# Substitutions in a minibinder against ribonuclease VapC

The target was the ribonuclease VapC from Chromatiales.

Target sequence: MQGDCFVDTNIWVYAHLDDPNEPRSLRAWDFINSLTKPIISSQVIAEYYNVMLRHEQDEDRIQRNAARMLRACKMQPLNLAVVHRALAVRKRYGFSIWDSQIVAAALEAGCATLYTEDLQEGQIIDGLTVRNPLRI

Starting minibinder: VRTYTPAEAEQIEAFVLLWRAGRAEYEDILAGRRPPSTRVTPLSSREDLELLRAQARALFGVDLADY

Co-folded model of the target and the binder:
């Protein structure tokens, strides 16, 4: 049994855009559906909603998908522990504050793995392993 | 004037700290001291700041730009 995992915004966007001309869409959809109770954060939901609007998706559909995500996932809230860790991660690794916030939320939620297309595949950040589930 | 629980007050502090760090980083980007974010998600640092601001307003009725 793998440890808990965190799934970053871009994976959800690929999965829900369902673009037949984008191979990562089907891979993201299959990957998401293979998970049991993955972890997300407030940032993930907010970014997901805004990115899907930018892709001109129907807002009722976006709301239904976001509601499904909230039911299927554990939510790591934004709190002082997350922010303090984000600042420390930013200082130590030089990531943007927004990438650092994602990493910090995954760490505070106790995740072993962060799934994202961002950052470097295989990088270990304070015990968190970064994986890109959309690579072949 | 809305009264916040201790947990809510702590969350507001978290939003303010993150907002200030994000603003400082954005100023560094504008000044050329730092390259823009390379996130695959197509949100800019400006957009991430505005999303954080919108969340604080929705959750607490607080405008982070006042801090």
């Amino acid at each position: 049994m793998q440890g808990d995992c965190f799934v970053d915004t871009n994976i959800w966007v690929y999965a829900h855009l369902d673009d037949p001309n984008e191979p990562r869409s089907l891979r993201a959809w299959d990957f998401i559906n293979s998970l049991t109770k993955p972890i997300i954060s407030s940032q993930v939901i907010a970014e997901y909603y805004n990115v899907m609007l930018r892709h001109e998706q129907d807002e009722d559909r976006i709301q239904r998908n976001a509601a499904r995500m909230l039911r299927a996932c554990k939510m790591q809230p934004l709190n002082l522990a997350v922010v303090h860790r984000a600042l420390a991660v930013r200082k130590r690794y030089g990531f943007s504050i927004w990438d650092s916030q994602i990493v910090a939320a995954a760490l505070e939620a106790g995740c072993a793995t962060l799934y994202t297309e961002d950052l470097q595949e295989g990088q270990i950040i304070d015990g968190l392993t970064v994986r890109n589930p959309l690579r072949i | 004037v809305r009264t916040y629980t201790p947990a809510e007050a702590e969350q507001i502090e978290a939003f303010v700290l993150l907002w200030r760090a994000g603003r400082a980083e954005y100023e560094d980007i504008l000044a050329g001291r730092r390259p823009p974010s390379t996130r695959v998600t197509p949100l800019s640092s400006r957009e991430d700041l505005e999303l954080l601001r919108a969340q604080a307003r929705a959750l607490f009725g607080v405008d982070l730009a006042d801090y």

All structures and effects on binding described here are a model's predictions, and none was measured.

## Round 1: Glu13Ala, Leu18Asp and Leu43Val

With Glu13Ala, Leu18Asp and Leu43Val, predicted affinity fell far below that of the starting design, which remained the parent. The variant could not be placed reliably on the target. In the parent, Glu13 lay against target Leu80, loop residue Leu43 touched target Glu47 and Val51, and Leu18, in the first helix, nestled among target Leu78, Val83, Ile97 and Gln101. Putting a charge into that largely hydrophobic patch was the likeliest cause, though it was not tested alone.

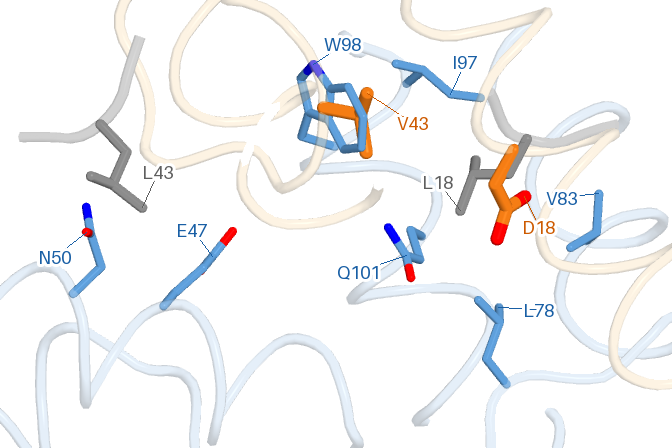
Leu18Asp and Leu43Val laid onto the parent's pose near target Glu47, Leu78, Val83 and Ile97, with old side chains gray, new ones orange and target residues blue. Throughout, dashed lines are the polar contacts of just the one model drawn; only those that persist from model to model count as bonds in the text.

## Round 2: Pro42Lys

Pro42Lys ranked better and became the parent. The binder's loop proline had only grazed target Val51 and Arg54. Lysine formed salt bridges with target Asp99 and Asp118 and a backbone hydrogen bond to Arg54. Nearby, binder Val40 gained backbone hydrogen bonds to target Arg54 and His55, and Thr41 met target Asn10. A long, positive side chain probably suited this acidic cluster and helped seat the loop.

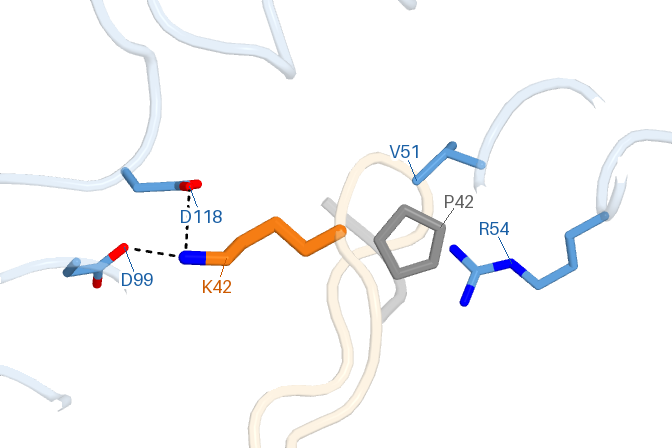
Pro42Lys with target Val51, Arg54, Asp99 and Asp118.

## Round 3: Tyr4Phe

Tyr4Phe left predicted affinity essentially unchanged and was not kept. Neither ring, near the binder's N-terminus, made lasting contact with the target, so the hydroxyl had no evident role in the interface. An added salt bridge between binder Lys42 and target Asp8 brought no advantage.

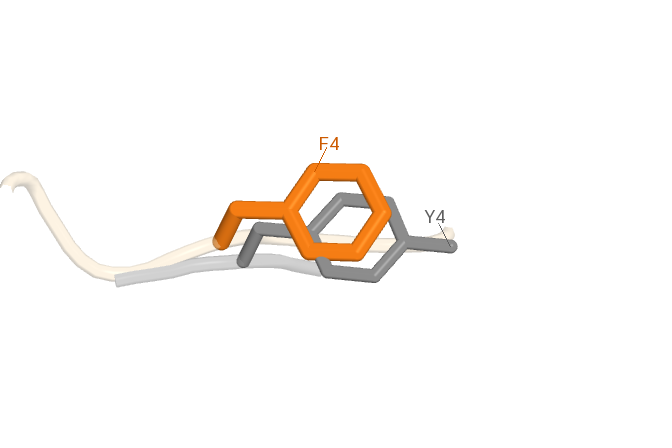
Tyr4Phe, with no target residue near enough to draw.

## Round 4: Leu51Ile

The calculation was indifferent to Leu51Ile, and leucine stayed. In the binder's second helix, leucine had rested on target Ala46 and Glu47, while isoleucine rested on Ala46 and Asn50. The similarly sized side chains apparently covered this surface equally well.

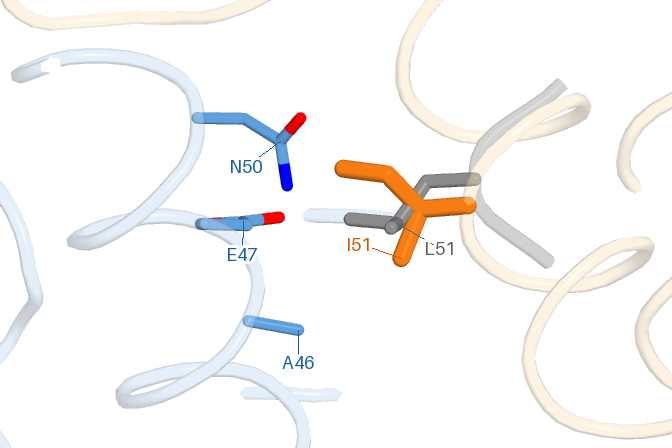
Leu51Ile with target Ala46, Glu47 and Asn50.

## Round 5: Ala24Arg and Asp48Gln

Predicted affinity rose with Ala24Arg and Asp48Gln, and both were carried forward. Binder position 24 had no persistent target contact before or after. Asp48, in the second helix, had held its negative charge close to target Glu47. Glutamine hydrogen-bonded to that residue instead and still lay against target Trp98. Exchanging repulsion for a hydrogen bond plausibly explained the gain, although a contribution from Arg24 could not be excluded.

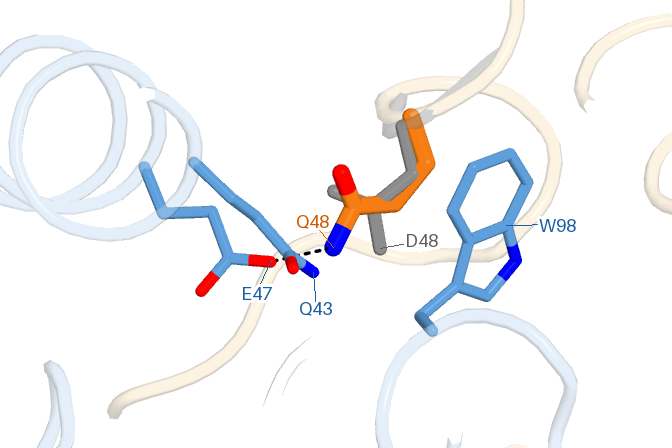
Asp48Gln with target Gln43, Glu47 and Trp98.

## Round 6: Glu25Phe, Glu47Val and Leu49Trp

Glu25Phe, Glu47Val and Leu49Trp were strongly disfavored by the calculation and were discarded. Glu25, in the first helix, had formed a salt bridge with target Arg90 and a hydrogen bond to the backbone of Ile97. Phenylalanine touched the same surface but could make neither bond. Valine likewise gave up the salt bridge between the binder's own Glu47 and target Arg54, while Trp49 contacted target Trp98 as leucine had. The lost polar bonds probably mattered, but their shares could not be separated.

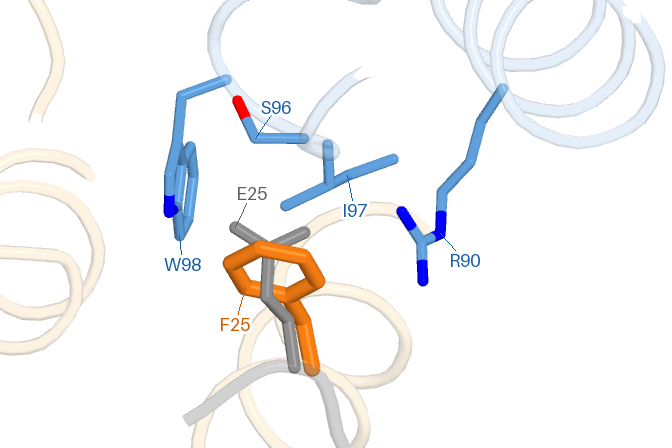
Glu25Phe with target Arg90, Ser96, Ile97 and Trp98.

## Round 7: Arg39Ser and Gln48His

Arg39Ser with Gln48His ranked level with the parent, which was retained. In the loop, serine lost arginine's salt bridge to target Asp118 and made a backbone hydrogen bond to Arg54. Histidine stayed against target Glu47 and Trp98 without glutamine's hydrogen bond. Unless opposing effects canceled, neither lost bond was essential.

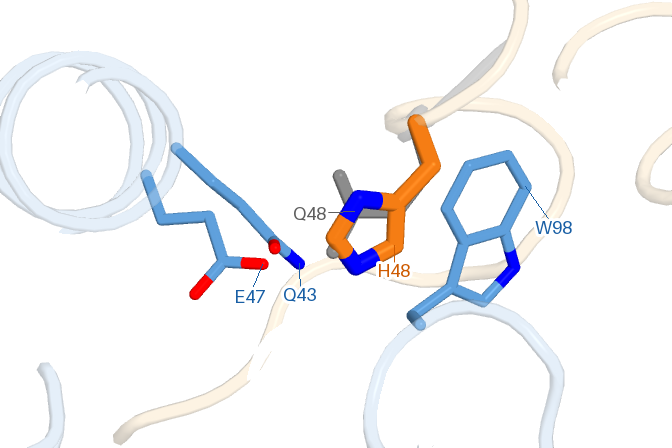
Gln48His with target Gln43, Glu47 and Trp98.

## Round 8: Arg34Lys and Lys42Arg

Arg34Lys and Lys42Arg were expected neither to help nor to hurt, and were not adopted. Loop position 34 still held a positive charge near target Arg90. Arg42 kept lysine's salt bridges to target Asp99 and Asp118 and also paired with Asp8 and Glu47. Those extra partners did not improve the ranking, suggesting that lysine already met the cluster's need for positive charge.

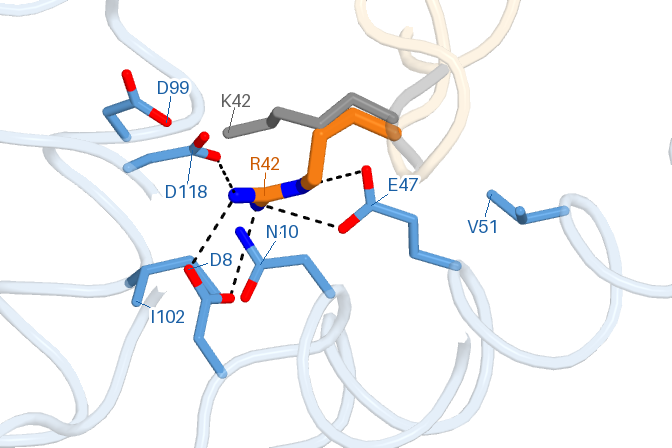
Lys42Arg with target residues including Asp8, Glu47, Asp99 and Asp118.

## Round 9: Lys42Arg and Gln48Arg

Pairing Lys42Arg with Gln48Arg again left the ranking, and the parent, unchanged. Arg42 bridged to target Asp8, Glu47 and Asp118, though not Asp99. Arg48 replaced glutamine's hydrogen bond to target Glu47 with a salt bridge and remained on Trp98. At position 48, avoiding a negative charge seemed more useful than supplying a positive one.

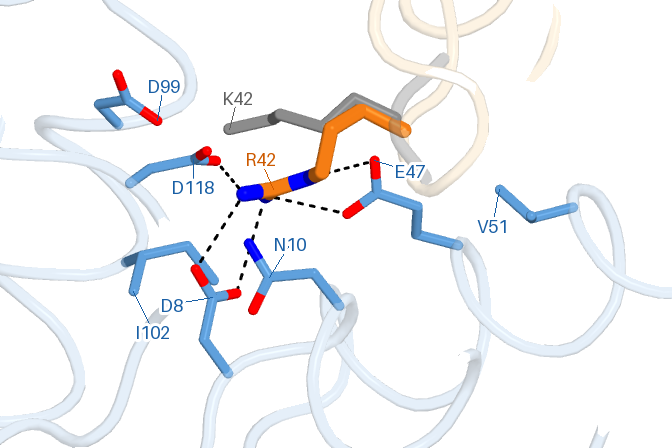
Lys42Arg among target Asp8, Asn10, Glu47, Asp99 and Asp118.

## Round 10: Glu13Pro, Ala21Phe and Glu25Ser

Glu13Pro, Ala21Phe and Glu25Ser ranked far worse and were dropped. No dependable binding pose emerged, so explanations rested on the parent's structure. Proline could have distorted the first helix beside target Leu80, phenylalanine could have crowded the spot where alanine met target Ile97, and serine lacked the charge to pair with target Arg90. Any of these might have been responsible.

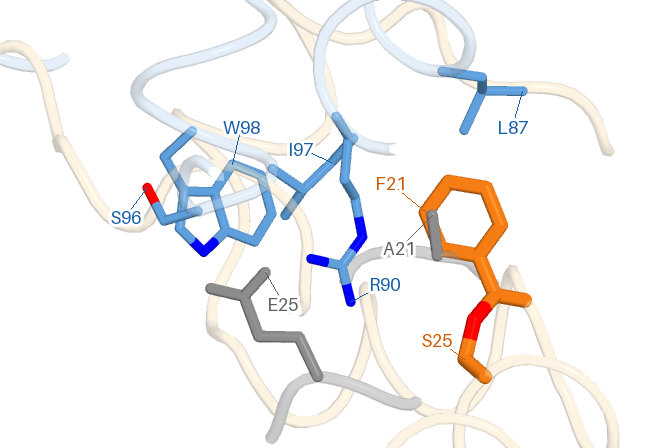
Glu25Ser and Ala21Phe laid onto the parent's pose near target Leu87, Arg90 and Ile97.

## Round 11: Glu10Phe, Ala21Val and Glu25Ala

Predicted affinity dropped steeply with Glu10Phe, Ala21Val and Glu25Ala, so the parent stood. Phe10 lay on target Leu80 as glutamate had, and Val21 reached target Leu87 as well as Ile97. Ala25, however, lost the bonds to target Arg90 and the Ile97 backbone and hardly contacted either residue. Removal of this carboxylate had accompanied large losses before, making it the leading suspect, though never an isolated one.

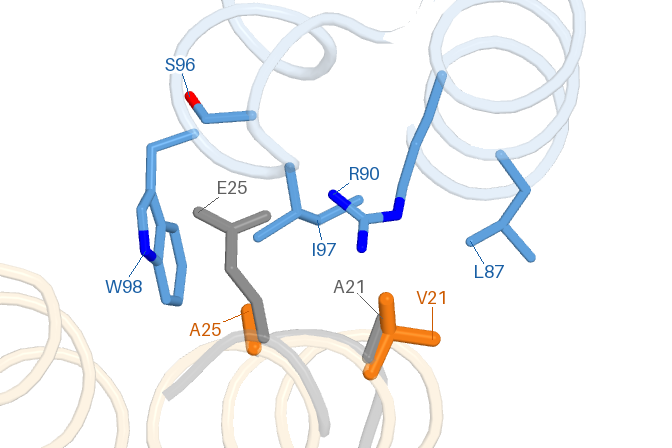
Glu25Ala and Ala21Val with target Leu87, Arg90, Ser96, Ile97 and Trp98.

## Round 12: Leu51Pro

Leu51Pro was expected to hurt binding and was rejected. Leucine had sat against target Ala46, whereas proline only brushed Ala46 and Asn50. Since isoleucine had been tolerated, the loss probably reflected proline's shorter reach, its tendency to disrupt a helix, or both.

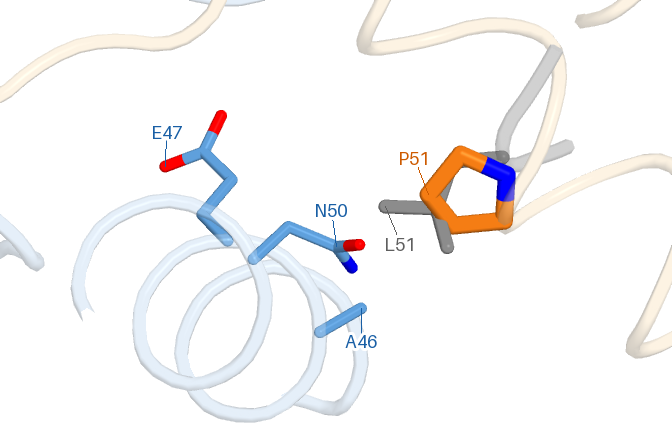
Leu51Pro with target Ala46, Glu47 and Asn50.

## Round 13: Lys42Ala

Lys42Ala lowered predicted affinity, and lysine was kept. Alanine made a backbone hydrogen bond to target Arg54 but lost the salt bridges to Asp99 and Asp118. Binder Val40 and Thr41 also lost their contacts with target His55 and Asn10, respectively. New salt bridges from binder Arg39 to target Asp8 and Glu47 did not compensate. With lysine and arginine both outranking alanine, the benefit in round 2 likely involved the long, charged side chain, beyond simply removing proline.

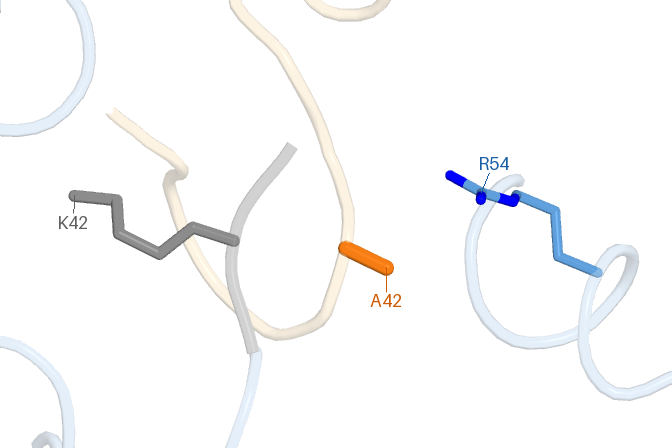
Lys42Ala near target Arg54, with the old binder laid onto the new pose.

## Round 14: Glu10Phe

On its own, Glu10Phe made no appreciable difference to the ranking and was not retained. Both side chains rested on target Leu80, and the aromatic ring found no further partner. This pointed to Ala21Val, Glu25Ala or their combination as the source of the loss in round 11.

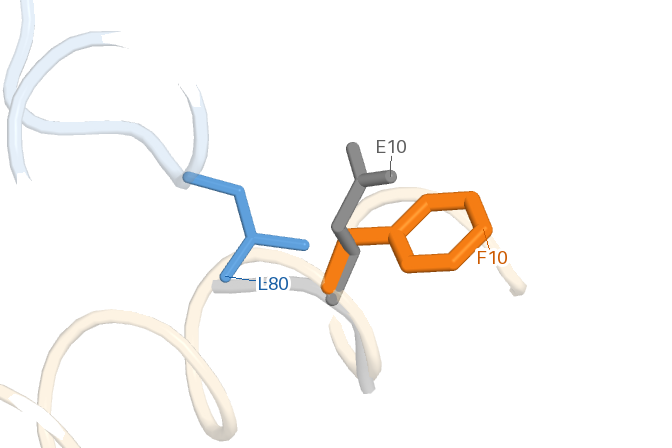
Glu10Phe beside target Leu80.

## Round 15: Pro36Ala

Predicted affinity held steady with Pro36Ala, and proline stayed. Neither residue at this loop position consistently touched the target. Binder Lys42 lost some packing against target Asp118, apparently at little cost.

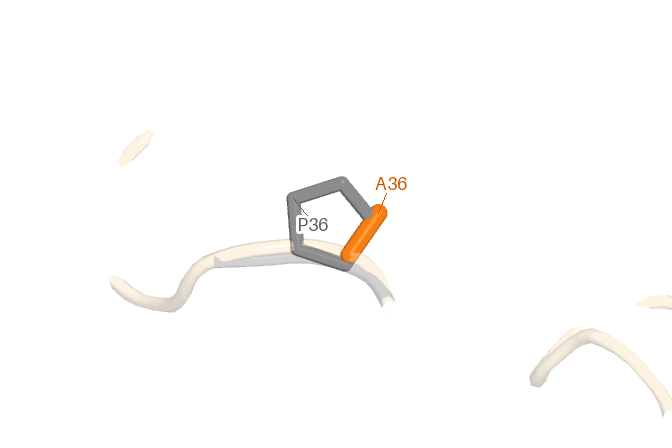
Pro36Ala, with no target residue close enough to show.

## Round 16: Glu10Lys, Glu13Gly and Leu43Ile

Glu10Lys, Glu13Gly and Leu43Ile ranked alongside the parent and did not replace it. Binder positions 10 and 13 both largely withdrew from target Leu80. Ile43 kept leucine's contacts with target Glu47 and Val51 but not Asn50, while binder Arg39 shifted from target Asp118 to Asp8 and Glu47. The tolerance at positions 13 and 43 strengthened the suspicion that Leu18Asp had driven the loss in round 1.

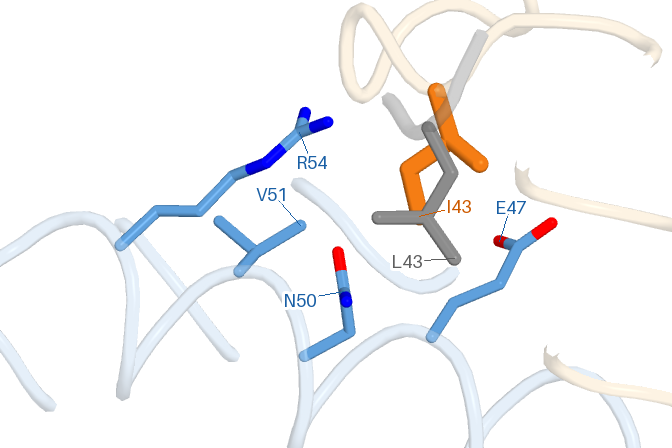
Leu43Ile with target Glu47, Asn50, Val51 and Arg54.

## Round 17: Gln11Met, Glu25Asp and Val40Pro

The calculation favored Gln11Met, Glu25Asp and Val40Pro, and this variant became the parent. Methionine settled against target Leu78, which glutamine had scarcely reached. Asp25 preserved the bonds to target Arg90 and the Ile97 backbone, though it shed glutamate's packing on Ser96 and Ile97. Pro40 made backbone hydrogen bonds to target Arg54 and His55, where valine had bonded only to His55.

Along the first helix, binder Ala14, Leu17 and Ala21 gained contacts with target Val83, Leu87 and Arg90, respectively. A snugger helix and a stiffer loop were both plausible explanations, but no single substitution could be credited.

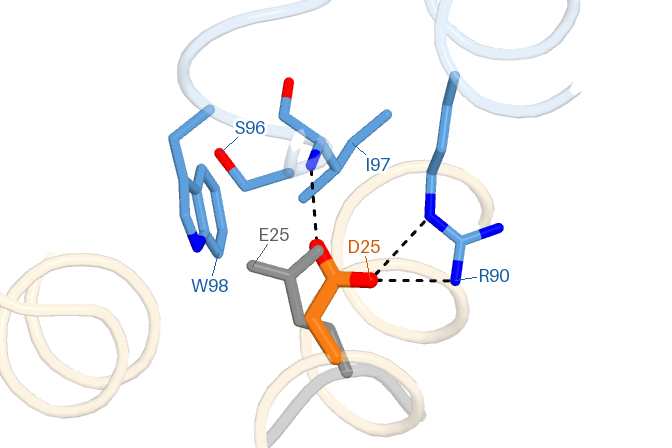
Glu25Asp with target Arg90, Ser96, Ile97 and Trp98.

## Round 18: Asp25Glu and Gln48Asp

The reversions Asp25Glu and Gln48Asp ranked worse and were discarded. Glu25 retained the bonds to target Arg90 and Ile97 and touched Ser96, but binder Leu17 and Ala21 lost their contacts with target Leu87 and Arg90. Asp48 stayed on target Trp98 but again brought a negative charge close to target Glu47, forfeiting the hydrogen bond. Renewed repulsion, a looser first helix or both could have explained the decline.

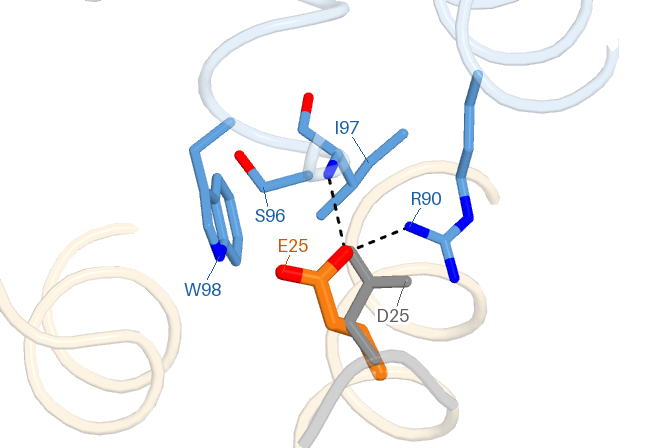
Asp25Glu with target Arg90, Ser96, Ile97 and Trp98.

## The final design

The best design came from round 17 and carried Gln11Met, Ala24Arg, Glu25Asp, Val40Pro, Pro42Lys and Asp48Gln. It ranked far above the start, with a confidently predicted interface.

Final sequence: VRTYTPAEAEMIEAFVLLWRAGRRDYEDILAGRRPPSTRPTKLSSREQLELLRAQARALFGVDLADY

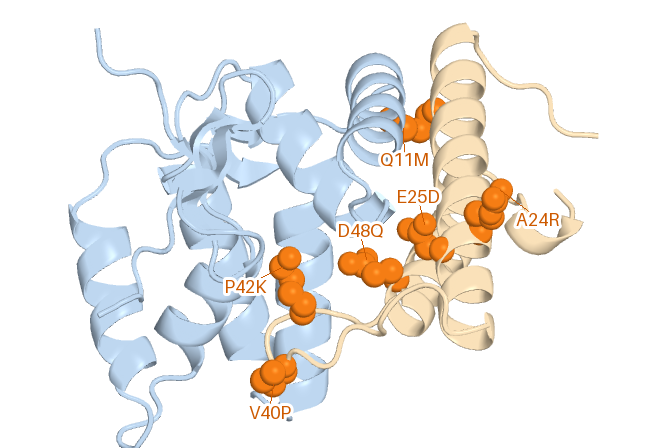
The final complex, with the target pale blue, the binder pale orange and side chains that differ from the start as orange spheres.

## What the predictions favored against VapC

Along the binder's first helix, the predictions favored nonpolar side chains facing target Leu78, Leu80, Val83, Leu87 and Ile97, with Leu18 central and Met11, Ala14, Leu17 and Ala21 around it. They also favored a carboxylate at position 25, paired with target Arg90 and the Ile97 backbone. Every variant lacking it ranked far worse, although each carried other substitutions.

In the loop, the best-supported preference was lysine or arginine at position 42, facing the acidic cluster of target Asp8, Asp99 and Asp118. Backbone hydrogen bonds to target Arg54 and His55 accompanied it, and leucine or isoleucine served at position 43.

In the second helix, position 48 accepted glutamine, histidine or arginine beside target Glu47 and Trp98, and position 51 accepted leucine or isoleucine against target Ala46. The best design also kept binder Leu49 on target Trp98 and binder Glu47 paired with target Arg54.

The calculation disfavored alanine or proline at position 42 and proline at 51. Less certainly, because the substitutions came in groups, it argued against aspartate at 18 or 48, larger side chains at 21, proline at 13 and loss of the acid at 47. The substitutions tried singly at positions 4, 10 and 36 offered no predicted gain.